Side-chain swaps in a minibinder for an FMN reductase-like protein

The target is an NADPH-dependent FMN reductase-like domain-containing protein from Bacteroidota.

Target sequence: MITVISGTNRKGSECLNFAKLYADLLQKHTEEEVKLLALEQIPHDWFHAAMYSEQSPSVAALQDEYVLPADKMVFVMPEYNGSYPGSVKLFIDACSVREYSRNFQNKKAALVGIASGRAGNLRGMDHLTGVLNYLGMTVMPNKLPISSIFKLKNGNGEIADADTLKVMEAHAREFVGY

Starting binder: GDDAPDNPEVKAEVDKVARETLKALKEELGQDEFMLRTMRGYFKRQRKINKTEKELRKLKRKIRRYLRRLREQKR

Here is the predicted structure of the unmutated complex.
Amino acid sequence: MITVISGTNRKGSECLNFAKLYADLLQKHTEEEVKLLALEQIPHDWFHAAMYSEQSPSVAALQDEYVLPADKMVFVMPEYNGSYPGSVKLFIDACSVREYSRNFQNKKAALVGIASGRAGNLRGMDHLTGVLNYLGMTVMPNKLPISSIFKLKNGNGEIADADTLKVMEAHAREFVGY
Amino acid sequence: GDDAPDNPEVKAEVDKVARETLKALKEELGQDEFMLRTMRGYFKRQRKINKTEKELRKLKRKIRRYLRRLREQKR
Repeated sequence: MITVISGTNRKGSECLNFAKLYADLLQKHTEEEVKLLALEQIPHDWFHAAMYSEQSPSVAALQDEYVLPADKMVFVMPEYNGSYPGSVKLFIDACSVREYSRNFQNKKAALVGIASGRAGNLRGMDHLTGVLNYLGMTVMPNKLPISSIFKLKNGNGEIADADTLKVMEAHAREFVGY
Repeated sequence: GDDAPDNPEVKAEVDKVARETLKALKEELGQDEFMLRTMRGYFKRQRKINKTEKELRKLKRKIRRYLRRLREQKR
């Protein structure tokens, strides 16, 4: 199973649109189940003073459905403050208190950075690579930065830039075989 | 418990906790089908795992704290 994570808790972010597109492109090239987890859909009850000893049932349910059964994960992430969003790190931490060795260890990851600026969240992808490597993930070296994202939409708000679609599909195909 | 035998009374009580929790979640979350579906999956797993009264009491305690936190966030 491959889980695509839309890596922000911000409602209305373009990140979800790119994550949905990436999930569709993955599913086109694999018979494995592809699931999408959007962090914006998670109730905020999992961030609390006792979270390291008292995992919320909501987090446990999401961990059971989207993390434990996955052998590959894709993190699609906007650039916040020169890095990936804090909600990605918080979700990783919330999962780590249960089944630690089964969450990420010996699994593979791909990273997709999106940004309104030119850098495409390159720094955020590097920062998360360090975290995921520590947790025992192998991160695909071909990290995909998608820059200037508001220029990539058509008049209907859809991601329709031909070069962007081509690069995303090639990246998804590579990760299926990774 | 990995090897505990099935206990029909405990399983029936897990099902009751599931129904009451999902009803409360509909009231607190509204029509959030993603989290309702996700929590149904959680209870399917709990039904397989929680085979003793001790595990059932732990589950009930977790659910009470969870629902309390959800209600507090709504304020």

Every structure and binding effect described here is computed, and none has been measured.

The first mutant, Y66→W in the binder's third helix, appears to improve predicted binding greatly. Like tyrosine, tryptophan rests against target D45, P57 and S58, but it adds a hydrogen bond to D45, while binder K62 gains contact with target P57. The new ring may simply fit this patch better, whether or not the hydrogen bond matters. This mutant becomes the parent sequence.

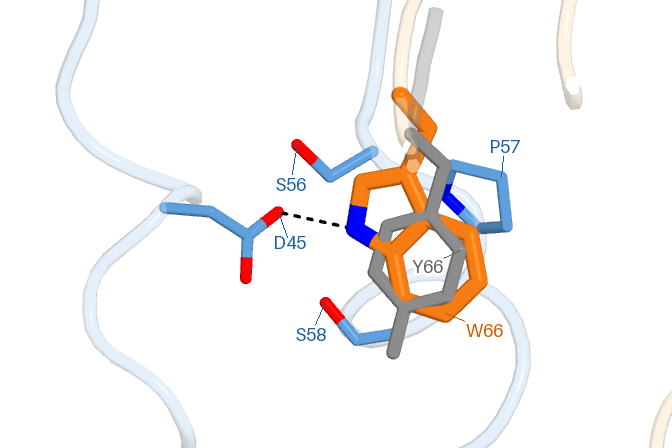
Y66→W beside target D45, P57 and S58, with the old side chain gray, the new one orange and target residues blue. Throughout, dashed lines are the polar contacts of just the one model drawn; some don't hold up in repeat predictions, and the text doesn't count them.

Together, W66→Q, R69→S and Q73→N are predicted to weaken binding sharply. No reliable bound structure emerges, so the new contacts are unknown. The swaps remove the ring at 66 and an arginine that reaches target H48, E54 and S56, and smaller polar groups probably cannot cover that surface.

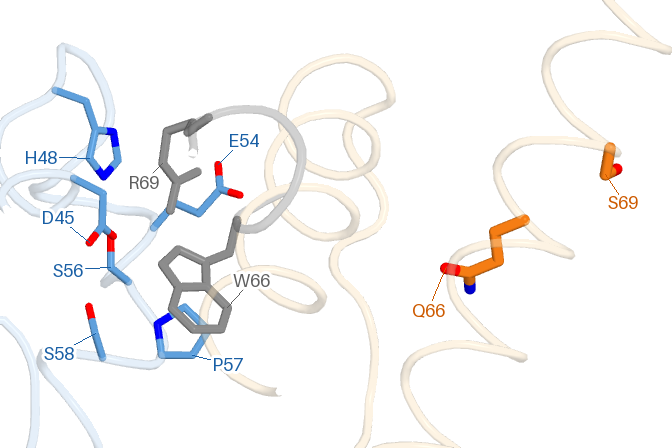
W66→Q and R69→S laid onto the parent's pose, near target D45, H48, E54 and P57.

With Q31→M, D32→S and T38→V in place, the binder outperforms the parent sequence in the predictions. In the binder's loop, M31 settles against target P43, which glutamine only grazed, and S32 brushes target Q41. In the second helix, V38 keeps threonine's contacts with target A61 and L62 while trading a hydroxyl for a methyl. A better nonpolar match is plausible, though no single swap can take the credit. All three carry forward.

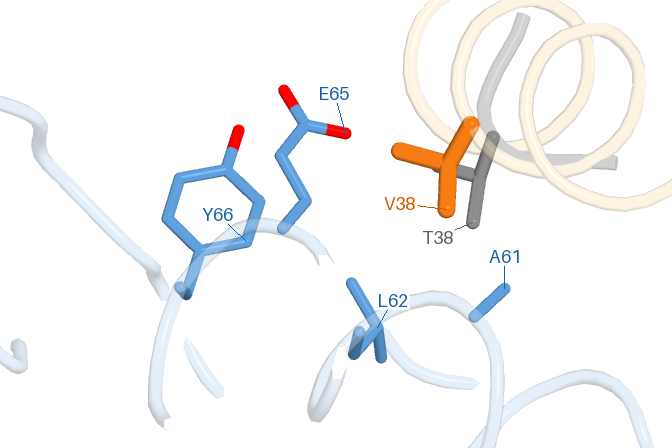
T38→V beside target A61 and L62.

Predicted binding after F34→Q, K62→F and L70→R is much reduced. Binder F34 lies against target L37, Q41, L62 and Y66, whereas glutamine offers only a hydrogen bond to Q41. Losing that packing may outweigh F62's added contact with target E54 and R70's salt bridge to target D45, but the effects cannot be separated.

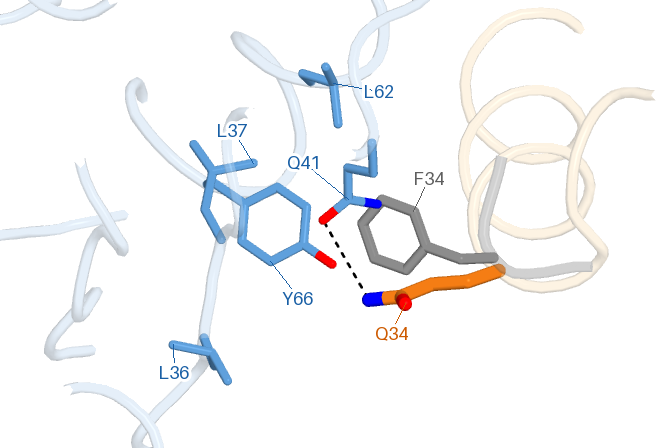
F34→Q among target L37, Q41, L62 and Y66.

R45→I is computed to be strongly unfavorable for binding. The arginine, in the second helix, leans on target D64 and forms a salt bridge with it. Isoleucine cannot pair with that negative charge, which may be why the mutant has no dependable placement on the target.

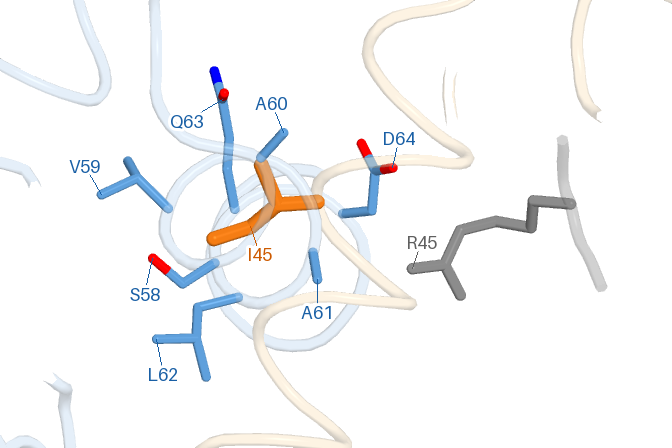
R45→I laid onto the parent's pose, near target A61 and D64.

W66→F appears to have little effect on predicted binding. Phenylalanine still covers target D45, P57 and S58 but gives up the hydrogen bond, suggesting that aromatic packing matters more. The contacts do not explain why tyrosine fared so much worse in the starting binder. The parent sequence keeps W66.

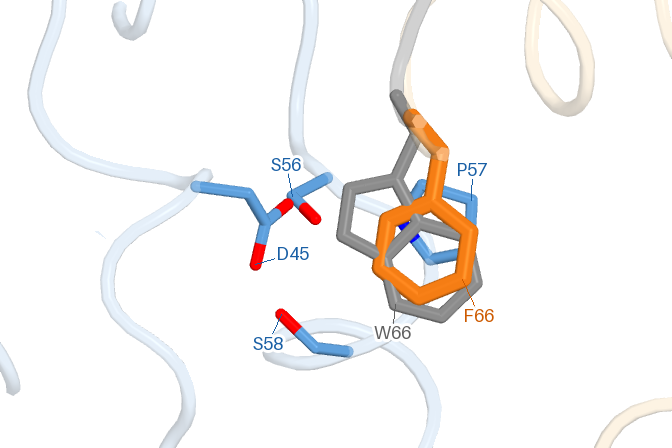
W66→F beside target D45, P57 and S58.

M35→Y, in the second helix, is predicted to weaken binding substantially. Methionine touches target P43, S58 and L62. Tyrosine loses L62, and binder M31, F34 and W66 shed some packing too. A rigid, bulky ring probably fits poorly where a flexible chain can adapt.

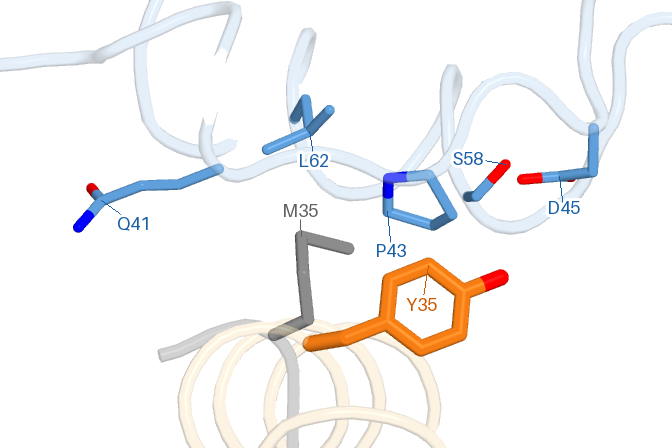
M35→Y near target P43, S58 and L62.

With F34→Q, W66→H and R69→T in place, the modelled binder falls far short of the parent sequence. Its position on the target becomes uncertain. Large rings give way to smaller, more polar groups at both the target's L62 patch and its P57 patch, plausibly loosening both contacting helices at once.

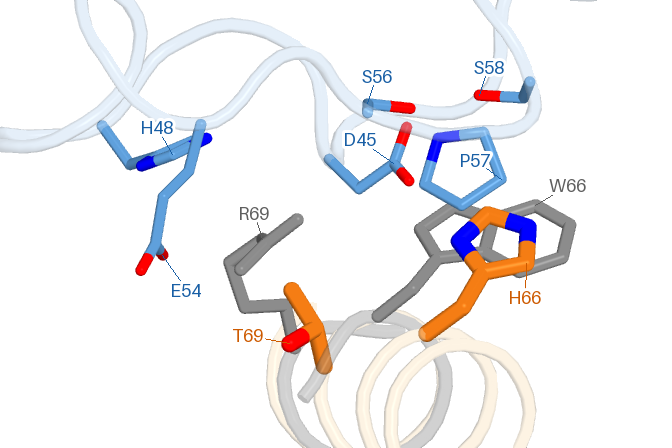
W66→H and R69→T with target D45, H48, S56 and P57.

Expected binding after R45→L drops steeply. As with isoleucine, no convincing complex forms. Two differently shaped nonpolar residues give the same result, which points to the lost salt bridge with target D64.

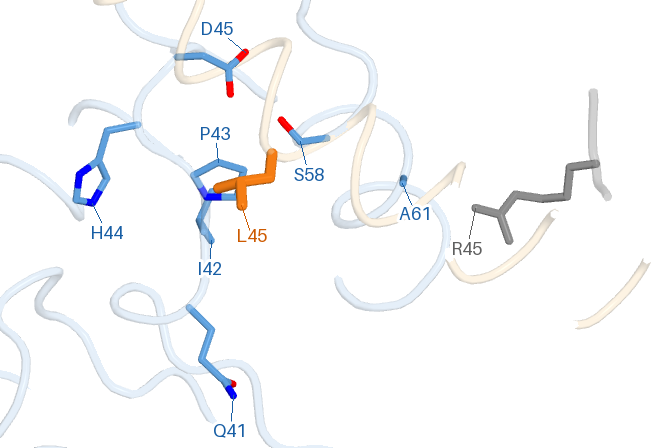
R45→L laid onto the parent's pose, with target P43, D45, S58 and A61.

R69→V is roughly neutral for predicted binding. In this parent, arginine pairs with target D45, touches H48 and hydrogen-bonds to S56, while valine merely rests against D45. Those polar contacts may gain little over contact with water, so a salt bridge is not automatically valuable. R69 stays.

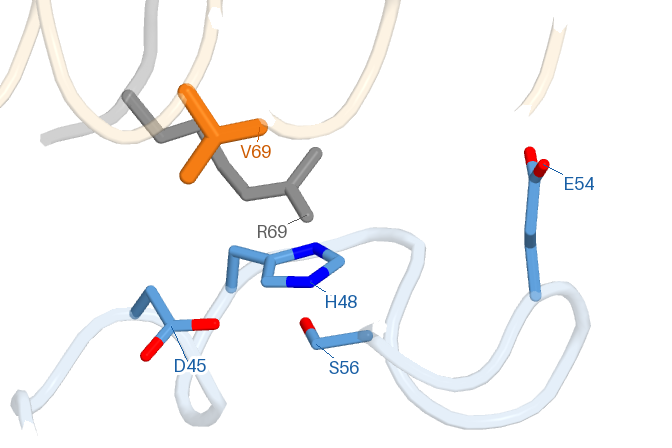
R69→V near target D45, H48, E54 and S56.

R37→P appears to leave computed binding about where it was. Arginine's salt bridge to target E65 and hydrogen bond to target Y66 disappear, and proline hardly reaches E65. Proline also tends to strain a helix, but new contacts from binder M35 to target I42 and binder M39 to target A61 may compensate. The swap is not kept.

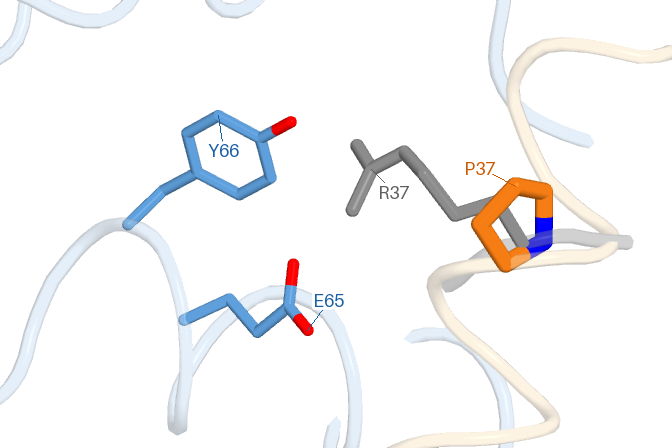
R37→P beside target E65 and Y66.

F34→L is predicted to weaken binding. Leucine loses target L37 and L62 and only skims Q41 and Y66. Being nonpolar seems insufficient at this second-helix position, where phenylalanine's broad ring spans the whole patch.

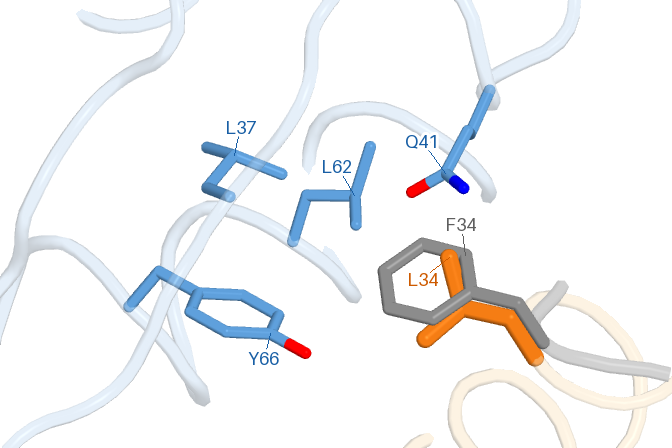
F34→L among target L37, Q41, L62 and Y66.

With I49→R in place, the binder is predicted to outperform the parent sequence. Isoleucine makes no lasting contact with the target, but arginine, one helical turn from binder R45, forms another salt bridge to target D64. That attraction seems to outweigh the nearby positive charge of target R98. The swap joins the parent sequence.

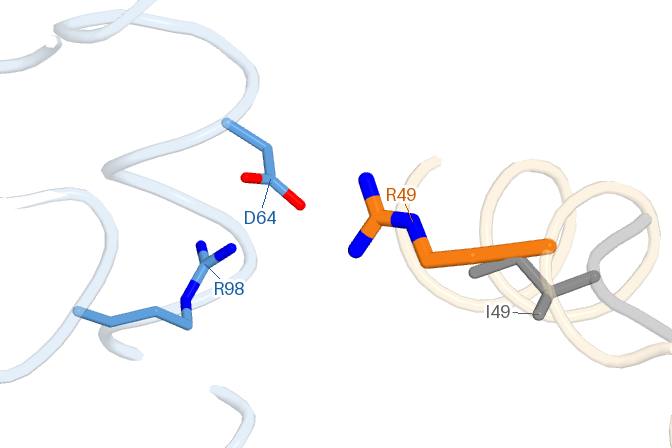
I49→R near target D64 and R98.

Predicted binding after M39→K, R49→E and R69→V is far weaker, with no trustworthy bound arrangement. Lysine puts a charge where methionine meets target P57, and glutamate would be expected to repel target D64. Since R69→V alone was tolerated in the previous parent, these two are the likelier causes.

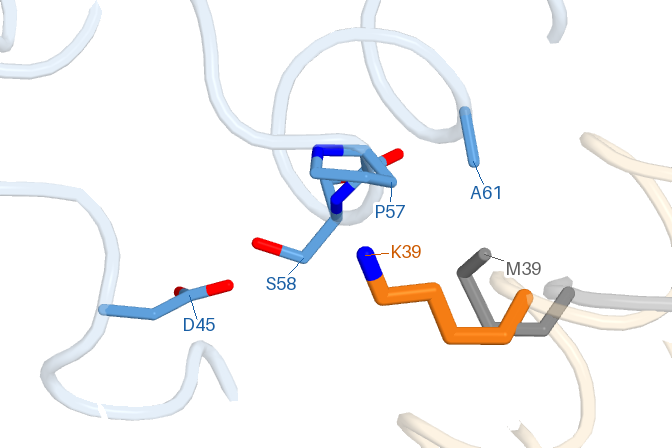
M39→K with target D45, P57, S58 and A61.

The combination of Y42→I, I63→K and Q73→M is strongly unfavorable for modelled binding. I42 touches target A60 and A61 but loses tyrosine's contact with P57. K63 and its binder neighbor K62 also lose hold of P57, and binder R49's bridge to target D64 breaks. M73 adds contact with target H44, apparently too little to offset these losses.

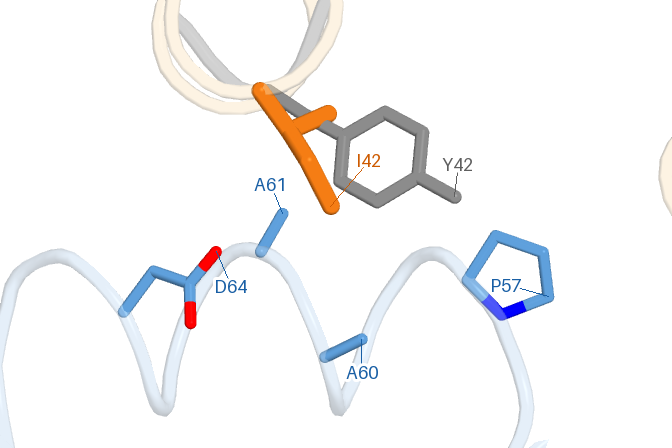
Y42→I near target P57, A60, A61 and D64.

The best design carries Q31→M, D32→S, T38→V, I49→R and Y66→W. It is predicted to bind far better than the starting binder, with a confidently modelled interface.

Final binder: GDDAPDNPEVKAEVDKVARETLKALKEELGMSEFMLRVMRGYFKRQRKRNKTEKELRKLKRKIRRWLRRLREQKR

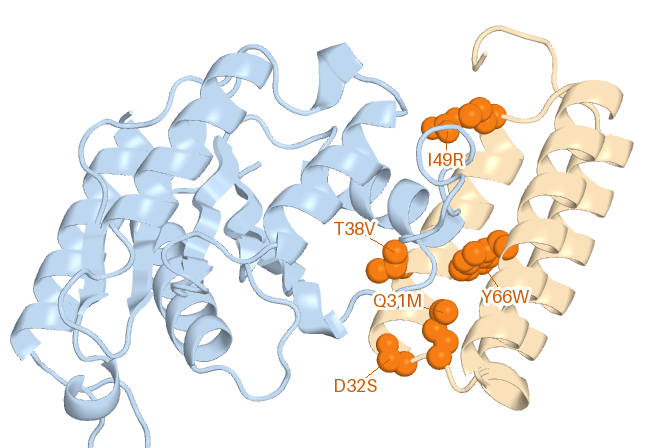
The final complex, with the target pale blue, the binder pale orange and side chains that differ from the start as orange spheres.

For this target, the predictions favor a nonpolar core with well-placed positive charge beside it. The binder does best with phenylalanine at 34 against target L62 and Y66, flexible methionine at 35 between target P43 and L62, and tryptophan or phenylalanine at 66 over target D45, P57 and S58. Arginines at 45 and 49 suit target D64. Binder M31 and V38 add nonpolar surface, and M39, Y42 and I63 surround target P57, although these five were only tested in combinations.

Binder positions 37 and 69 look more forgiving despite their salt bridges. The predictions argue against a smaller side chain at 34, tyrosine at 35 or 66, and nonpolar replacements at 45. More tentatively, they discourage small polar residues at 66, lysine at 39 or 63, and negative charge facing target D64.